The starting design is a 70-residue minibinder, largely helical with a short strand, and it has no reliably predicted position on its target, the PhnA protein from Sulfurimonas. All structures and outcomes here come from a prediction model rather than measurement, and may not reflect real binding.

Target sequence: MARSEVCELCGSSEDVSLLELPVSDSSEDQSVYVCATCKNQIENDELDETHFNCLNDAMWSEVPAVKVMSYILWNKLGRTDMTDMMYLEEEEQKLADAAINAYANKVVFRDANGVELKAGDSIVILKDLDVKGAGFTAKRGTTVTRIALPNDIDDHVEGRVNGTKIYLKTEFIKKA

Starting binder: SREELKEELLEFLRERGPEYDSDEWYRAIAEFYERRGYRPVFYADDGDGRPLFFPNEEPLRIYEEIRREQ

In silico complex, binder last:
Amino acid sequence: MARSEVCELCGSSEDVSLLELPVSDSSEDQSVYVCATCKNQIENDELDETHFNCLNDAMWSEVPAVKVMSYILWNKLGRTDMTDMMYLEEEEQKLADAAINAYANKVVFRDANGVELKAGDSIVILKDLDVKGAGFTAKRGTTVTRIALPNDIDDHVEGRVNGTKIYLKTEFIKKA
Amino acid sequence: SREELKEELLEFLRERGPEYDSDEWYRAIAEFYERRGYRPVFYADDGDGRPLFFPNEEPLRIYEEIRREQ
């Protein structure tokens, strides 16, 4: 059963899903249930200050991951007055610090032509690429939709071809 | 733990019996992790890259250890 049926940040019930903390063990305990609005803004680093007034309540959550996420978001909004009021346990502070350091070193993904790539983009494969282990070739000219940006490699994007999730080297793709 | 997960993977591979470094070996590794909620990903490349990438640190370190032991 899900820990929450509503967004743990803003309370919305629209399209609630898990969002992992930026540096997490991928468990529910290191994830936050968020609505599509929160998720989109967080994933694209386009935080609306008015929308995130909800953090005034979320920052006091008893759920550790929600506290950590609130801390991270206040930090990204430049609200040291808010982060100074928070008391994080040692492990919570480690998760928050790891995430903040990751954002400070954020990698920009670029296609073969230098065009910036973002999560959700579509791309075209520029040459035949072998997918060893999966037993097929990703053909030149194939369009891959709804790509994801990995957090632990900086020159590949994640996409699905022939029903299989694969990493595509950015030098072999172009934004569609 | 990582040690327990690694031992379970090696047992799974021994039971399946794929040839080391074969396509079947990599598919078995991916199946093992997928069953456990991990998401190993295949590389599409034109050269000498390894076939699998692991978004999660624990499976990656296990893979690196196994490679060193071969």

Each mutant is built on the incumbent, the best design so far, and compared with it.

## Mutant 1: positions 42 and 60

The binder with p.Phe42Tyr + p.Leu60Phe is predicted to bind less avidly than the starting design. One mutation adds a hydroxyl in the strand, and the other puts an aromatic ring in the third helix. Neither design docks convincingly, so contacts cannot explain the loss. Both mutations are dropped.

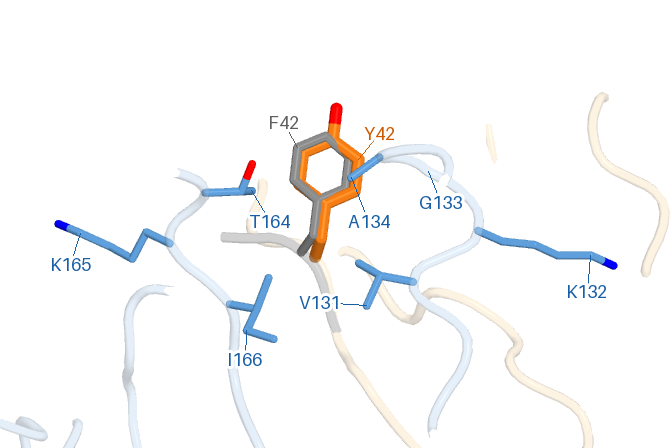
Close-up of p.Phe42Tyr with target residues including Val131, Gly133, Ala134 and Thr164, the old side chain in gray, the new in orange and the target in blue. Only one of the repeated predictions is pictured each time, with dashes for its possible hydrogen bonds; the text follows the consensus of the predictions, so the two can differ.

## Mutant 2: positions 27 and 55

With p.Arg27Asn + p.Pro55Phe, predicted binding weakens. The binder loses a positive charge from its second helix and trades a rigid loop proline for a bulky ring. Its placement is still too uncertain to reveal a cause, and the starting design stays.

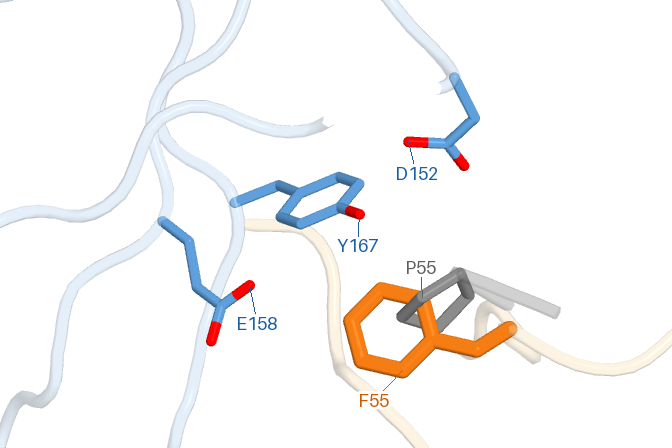
Close-up of p.Pro55Phe with target Asp152, Glu158 and Tyr167.

## Mutant 3: position 53

The p.Phe53His mutant is judged a better binder by the model, which now places it on the target with confidence. The new loop histidine hydrogen-bonds to target Asp152 and rests against both that residue and Tyr167. Histidine keeps a flat ring but adds nitrogens that can partner a carboxylate, which plausibly suits this partly polar patch better than phenylalanine does. This mutant becomes the incumbent.

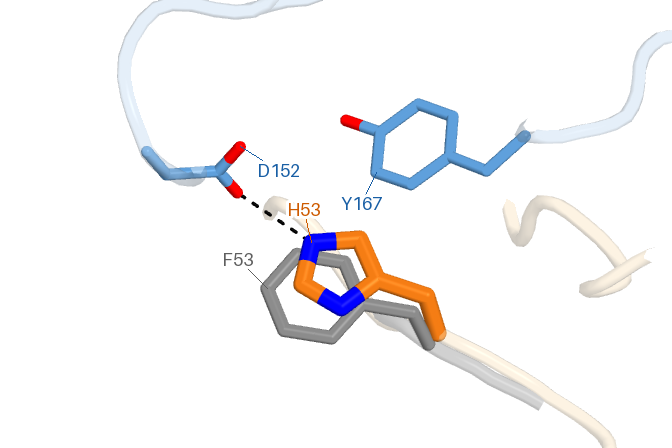
Close-up of p.Phe53His with target Asp152 and Tyr167, the old binder laid onto the new pose.

## Mutant 4: position 42

When p.Phe42Tyr modifies the binder, its computed affinity holds about steady. Either ring lies against target Val131, Gly133, Ala134 and Thr164, while the strand backbone hydrogen-bonds to target Tyr167. The hydroxyl finds no hydrogen-bond partner, and a new salt bridge from binder Asp21 to target Lys132 brings no clear benefit. Phe42 stays.

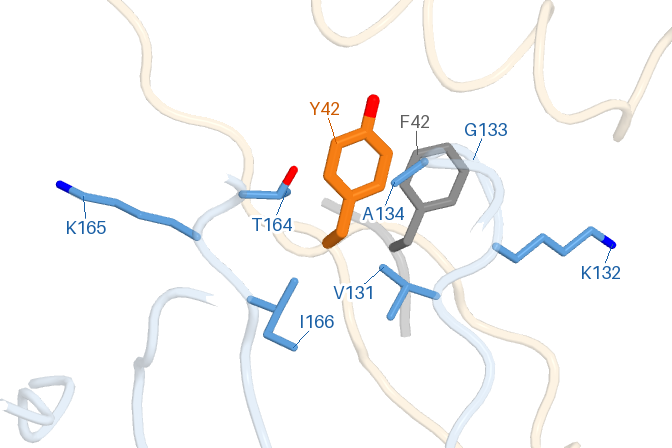
Close-up of p.Phe42Tyr with target residues including Val131, Gly133, Ala134 and Thr164.

## Mutant 5: position 51

Introduced into the incumbent, p.Pro51Ala produces essentially no change in predicted binding. Alanine touches target Lys132 just as proline does, suggesting that this loop contact does not depend on the proline ring. The mutation is not kept.

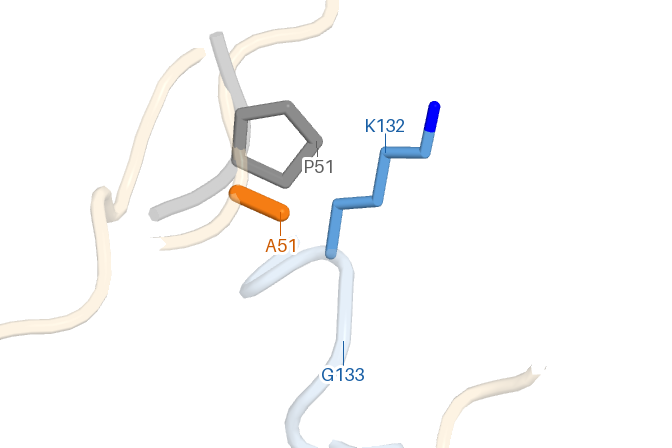
Close-up of p.Pro51Ala with target Lys132 and Gly133.

## Mutant 6: position 56

The binder with p.Asn56Ala is expected to bind about as avidly as the incumbent. This loop position makes no consistent contact with the target in either form, so removing the amide probably costs the interface nothing. Asn56 remains.

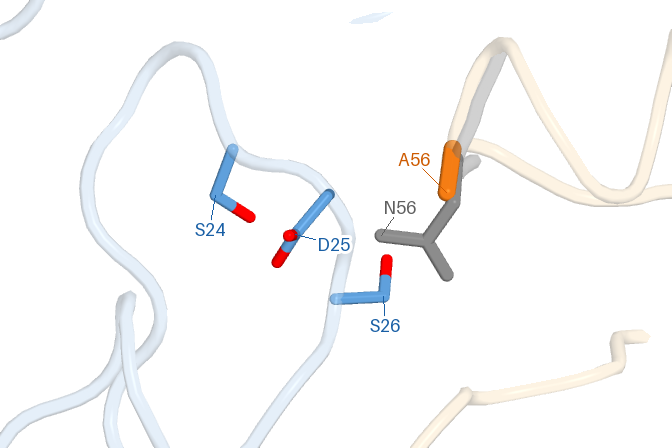
Close-up of p.Asn56Ala with target Ser24, Asp25 and Ser26, the old binder laid onto the new pose.

## Mutant 7: positions 38 and 39

With p.Tyr38Leu + p.Arg39Glu, modelled binding weakens. In the incumbent's loop, Tyr38 has no lasting target contact and Arg39 lies near target Lys165, a like charge. Reversing that charge looks attractive on paper, yet the mutant no longer docks reliably. The earlier contacts do not explain this, and the two mutations cannot be separated. Both are discarded.

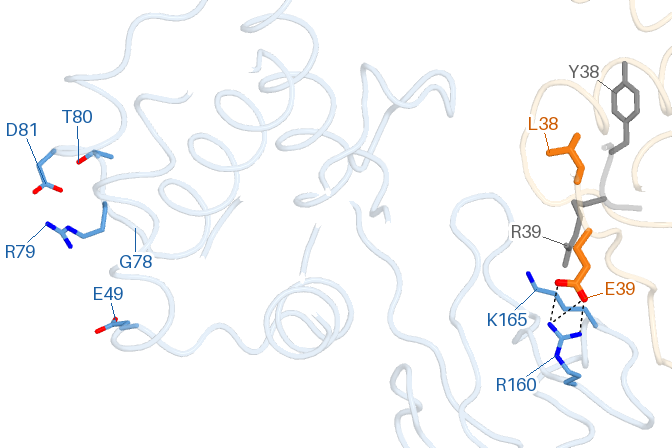
Close-up of p.Tyr38Leu + p.Arg39Glu with target residues including Arg79, Arg160 and Lys165.

## Mutant 8: position 46

The p.Asp46Ile mutant is predicted to be a worse binder. Asp46, in the loop just after the strand, forms a salt bridge with target Lys127; with isoleucine there, the whole binder's placement becomes uncertain. Losing the charge pair may be responsible, or the branched hydrophobic side chain may suit the loop poorly. Asp46 is retained.

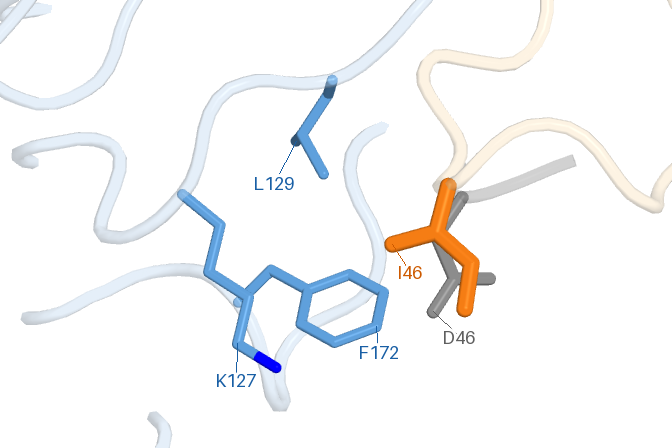
Close-up of p.Asp46Ile with target Lys127, Leu129 and Phe172.

## Mutant 9: positions 7 and 43

When the binder takes on p.Glu7Arg + p.Tyr43Leu, its predicted affinity rises. Position 7, in the first helix, has no regular target contact before or after. In the strand, Tyr43 touches target His156 and Tyr167, whereas the smaller leucine touches only Tyr167.

The binder also shifts. Its Asp21 gains a salt bridge to target Lys132, Tyr26 settles against that lysine, and Pro55 meets target Asp152. Meanwhile, binder Phe42 leaves target Val131 and binder Ala44 leaves target Ile166. A smaller residue at 43 may allow better seating, but neither mutation is tested alone. Both are carried forward.

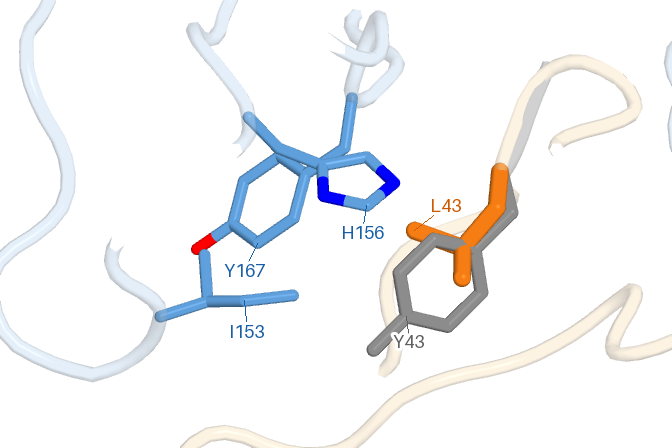
Close-up of p.Tyr43Leu with target Ile153, His156 and Tyr167.

## Mutant 10: position 51

Introduced into the incumbent, p.Pro51Gly produces a gain in computed binding. Proline leans on target Lys132, while glycine only grazes it, and a backbone hydrogen bond between binder Asp21 and that lysine disappears. The contacts therefore do not explain the gain. Glycine may let the loop adopt a more comfortable shape, though that is only an inference. It joins the incumbent.

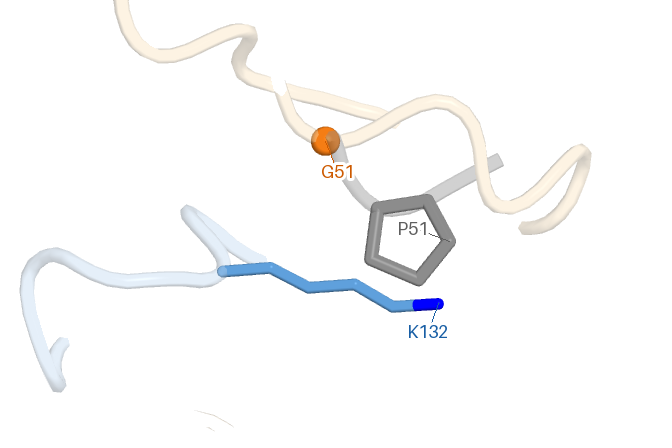
Close-up of p.Pro51Gly with target Lys132.

## Mutant 11: positions 33 and 45

The binder with p.Tyr33Phe + p.Asp45Glu should, by prediction, bind more avidly than the incumbent. Neither ring at position 33, in the second helix, engages the target consistently. In the strand, Glu45 keeps aspartate's backbone hydrogen bond to target Asp130, and it also hydrogen-bonds to His156 and lies along Lys169. Its extra methylene plausibly supplies the reach.

Elsewhere, binder Asp23 gains a hydrogen bond to the backbone of target Gly135, and binder Ala44 pairs backbone to backbone with Lys169, while binder Val41 loses touch with target Ile166. The contacts point toward Glu45, but the mutations share the credit and both are kept.

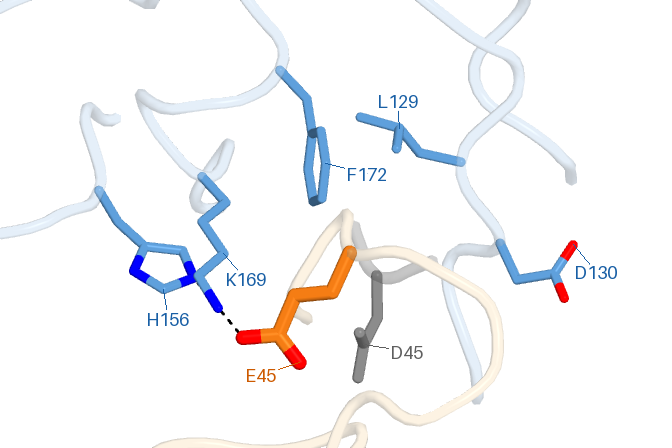
Close-up of p.Asp45Glu with target residues including Asp130, His156 and Lys169.

## Mutant 12: position 51

With p.Gly51Trp, predicted binding stays about level. The large ring covers target Asp130 and Lys132, where glycine scarcely reaches the lysine, and binder Asp21, Val41 and Phe42 recover earlier contacts. However, binder Ala44 loses its hold on target Leu168 and Lys169, and Glu45 loses its hydrogen bond to target His156. Gains and losses may cancel, so loop flexibility is probably not the whole story here. Gly51 stays.

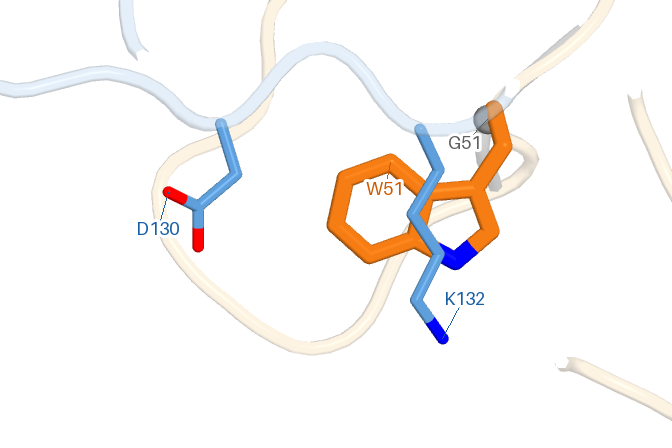
Close-up of p.Gly51Trp with target Asp130 and Lys132.

## Mutant 13: positions 26 and 41

The p.Tyr26Glu + p.Val41Met mutant is judged a worse binder by the model. Glu26, in the second helix, still touches target Lys132 but forms no salt bridge, so a broad aromatic face is given up without a charge pair in return. Met41, just before the strand, keeps valine's contact with target Tyr167 and adds Ile153. Binder Arg39 gains a hydrogen bond to Tyr167, while Asp23 loses its bond to target Gly135. This comparison alone cannot assign the loss, and neither mutation is kept.

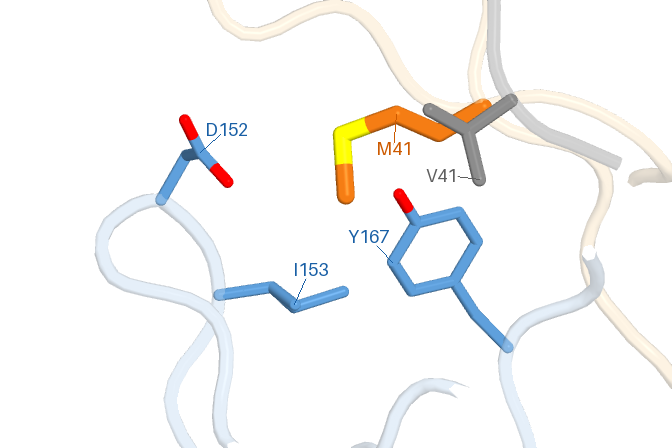
Close-up of p.Val41Met with target Asp152, Ile153 and Tyr167.

## Mutant 14: positions 23 and 39

When p.Asp23Leu + p.Arg39Trp alters the binder, its computed affinity falls sharply. Asp23, in the second helix, hydrogen-bonds to the backbone of target Gly133 and Gly135. Leucine covers that stretch, but its side chain cannot make such bonds. Arg39 by now forms a salt bridge with target Glu158, whereas tryptophan finds no stable partner.

Binder Arg27, Glu45 and His53 also lose packing contacts. A new contact from Tyr26 to target Gly133 and a restored salt bridge from Asp46 to target Lys127 evidently do not compensate. Losing polar anchors is a likely cause, and both mutations are dropped.

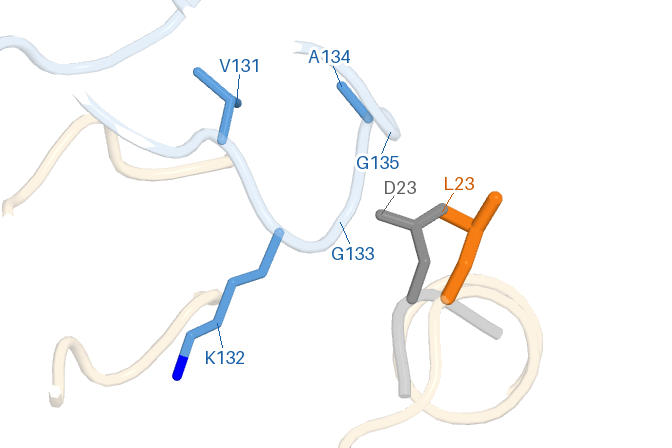
Close-up of p.Asp23Leu with target residues Val131 through Gly135.

## Mutant 15: position 41

Introduced alone, p.Val41Met produces no clear change in predicted binding. Methionine extends valine's contact with target Tyr167 to Glu158 and Ile166, but the extra surface brings no evident advantage. This tolerance makes p.Tyr26Glu the likelier cause of the loss in mutant 13. Val41 stays.

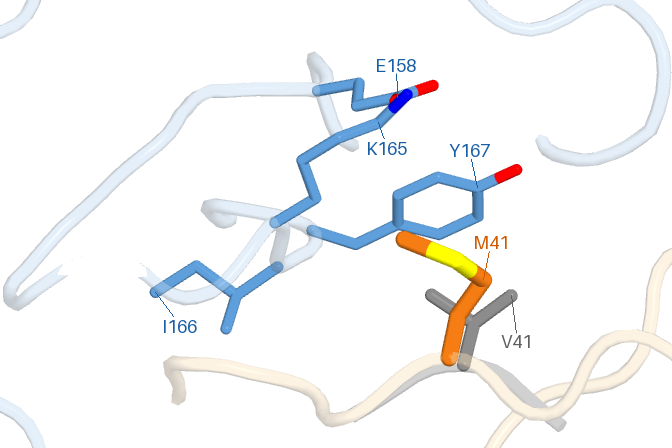
Close-up of p.Val41Met with target Glu158, Lys165, Ile166 and Tyr167.

## Mutant 16: positions 39 and 42

The binder with p.Arg39Trp + p.Phe42Val is expected to bind far less avidly than the incumbent. Tryptophan again forfeits the salt bridge to target Glu158. Val42 keeps the backbone bond to target Tyr167 but touches Val131 and Ile166 instead of Gly133 and Ala134. Binder Asp23 loses its bond to target Gly135, and Ala44 loses its contacts with target Leu168 and Lys169. Both large losses share p.Arg39Trp, which casts suspicion on it without isolating it. The incumbent is unchanged.

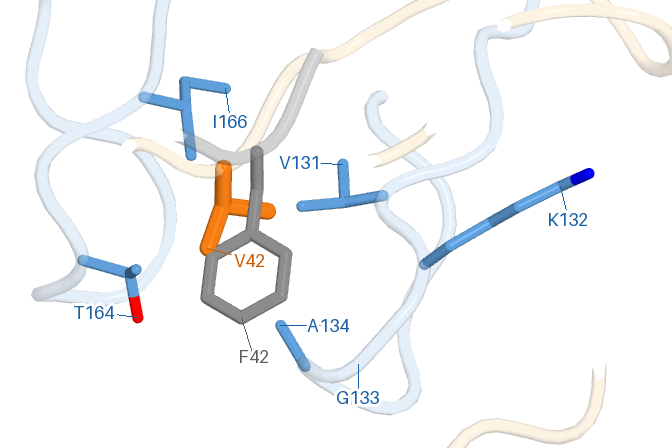
Close-up of p.Phe42Val with target residues including Val131, Gly133, Ala134 and Ile166.

## The final design and what the target favors

The best design overall is mutant 11, carrying p.Glu7Arg + p.Tyr33Phe + p.Tyr43Leu + p.Asp45Glu + p.Pro51Gly + p.Phe53His. It is predicted to bind far better than the start, with a confidently modelled interface.

Final binder: SREELKRELLEFLRERGPEYDSDEWYRAIAEFFERRGYRPVFLAEDGDGRGLHFPNEEPLRIYEEIRREQ

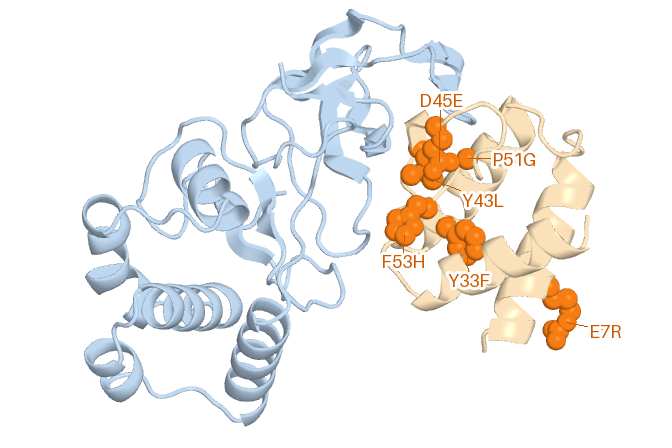
The whole final complex, with the target in pale blue, the binder in pale orange and side chains that differ from the start as orange spheres.

The predictions favor a binder strand whose backbone pairs with the target's, through Phe42 and Ala44 to target Tyr167 and Lys169, and through Glu45 to target Asp130. Along it, they favor an aromatic ring at 42, modest hydrophobic side chains at 41 and 43 against target Tyr167, and an acid at 45 long enough to reach target His156. The preferences at 43 and 45 rest on paired mutations. The clearest single lesson is binder His53, a ring that can hydrogen-bond to target Asp152.

The target loop from Lys132 toward Gly135 is held mostly by polar groups. Binder Asp21 pairs with the lysine, the backbones of Gly47 and Gly49 hydrogen-bond to it, and Tyr26 lies against it, while Asp23 and Arg27 bond to the loop's backbone. Binder position 51 does better with glycine than proline, and tryptophan adds nothing further.

The predictions also favor keeping Arg39, opposite target Glu158, and Asp46, which ends up against target Phe172. Avoid hydrophobic replacements at 23, 39 and 46, an acid at 26 or 39, and a small residue at 42, bearing in mind that only the warning at 46 comes from a single mutation. Extra bulk that merely touches more of the target brings no predicted gain at 41 or 51.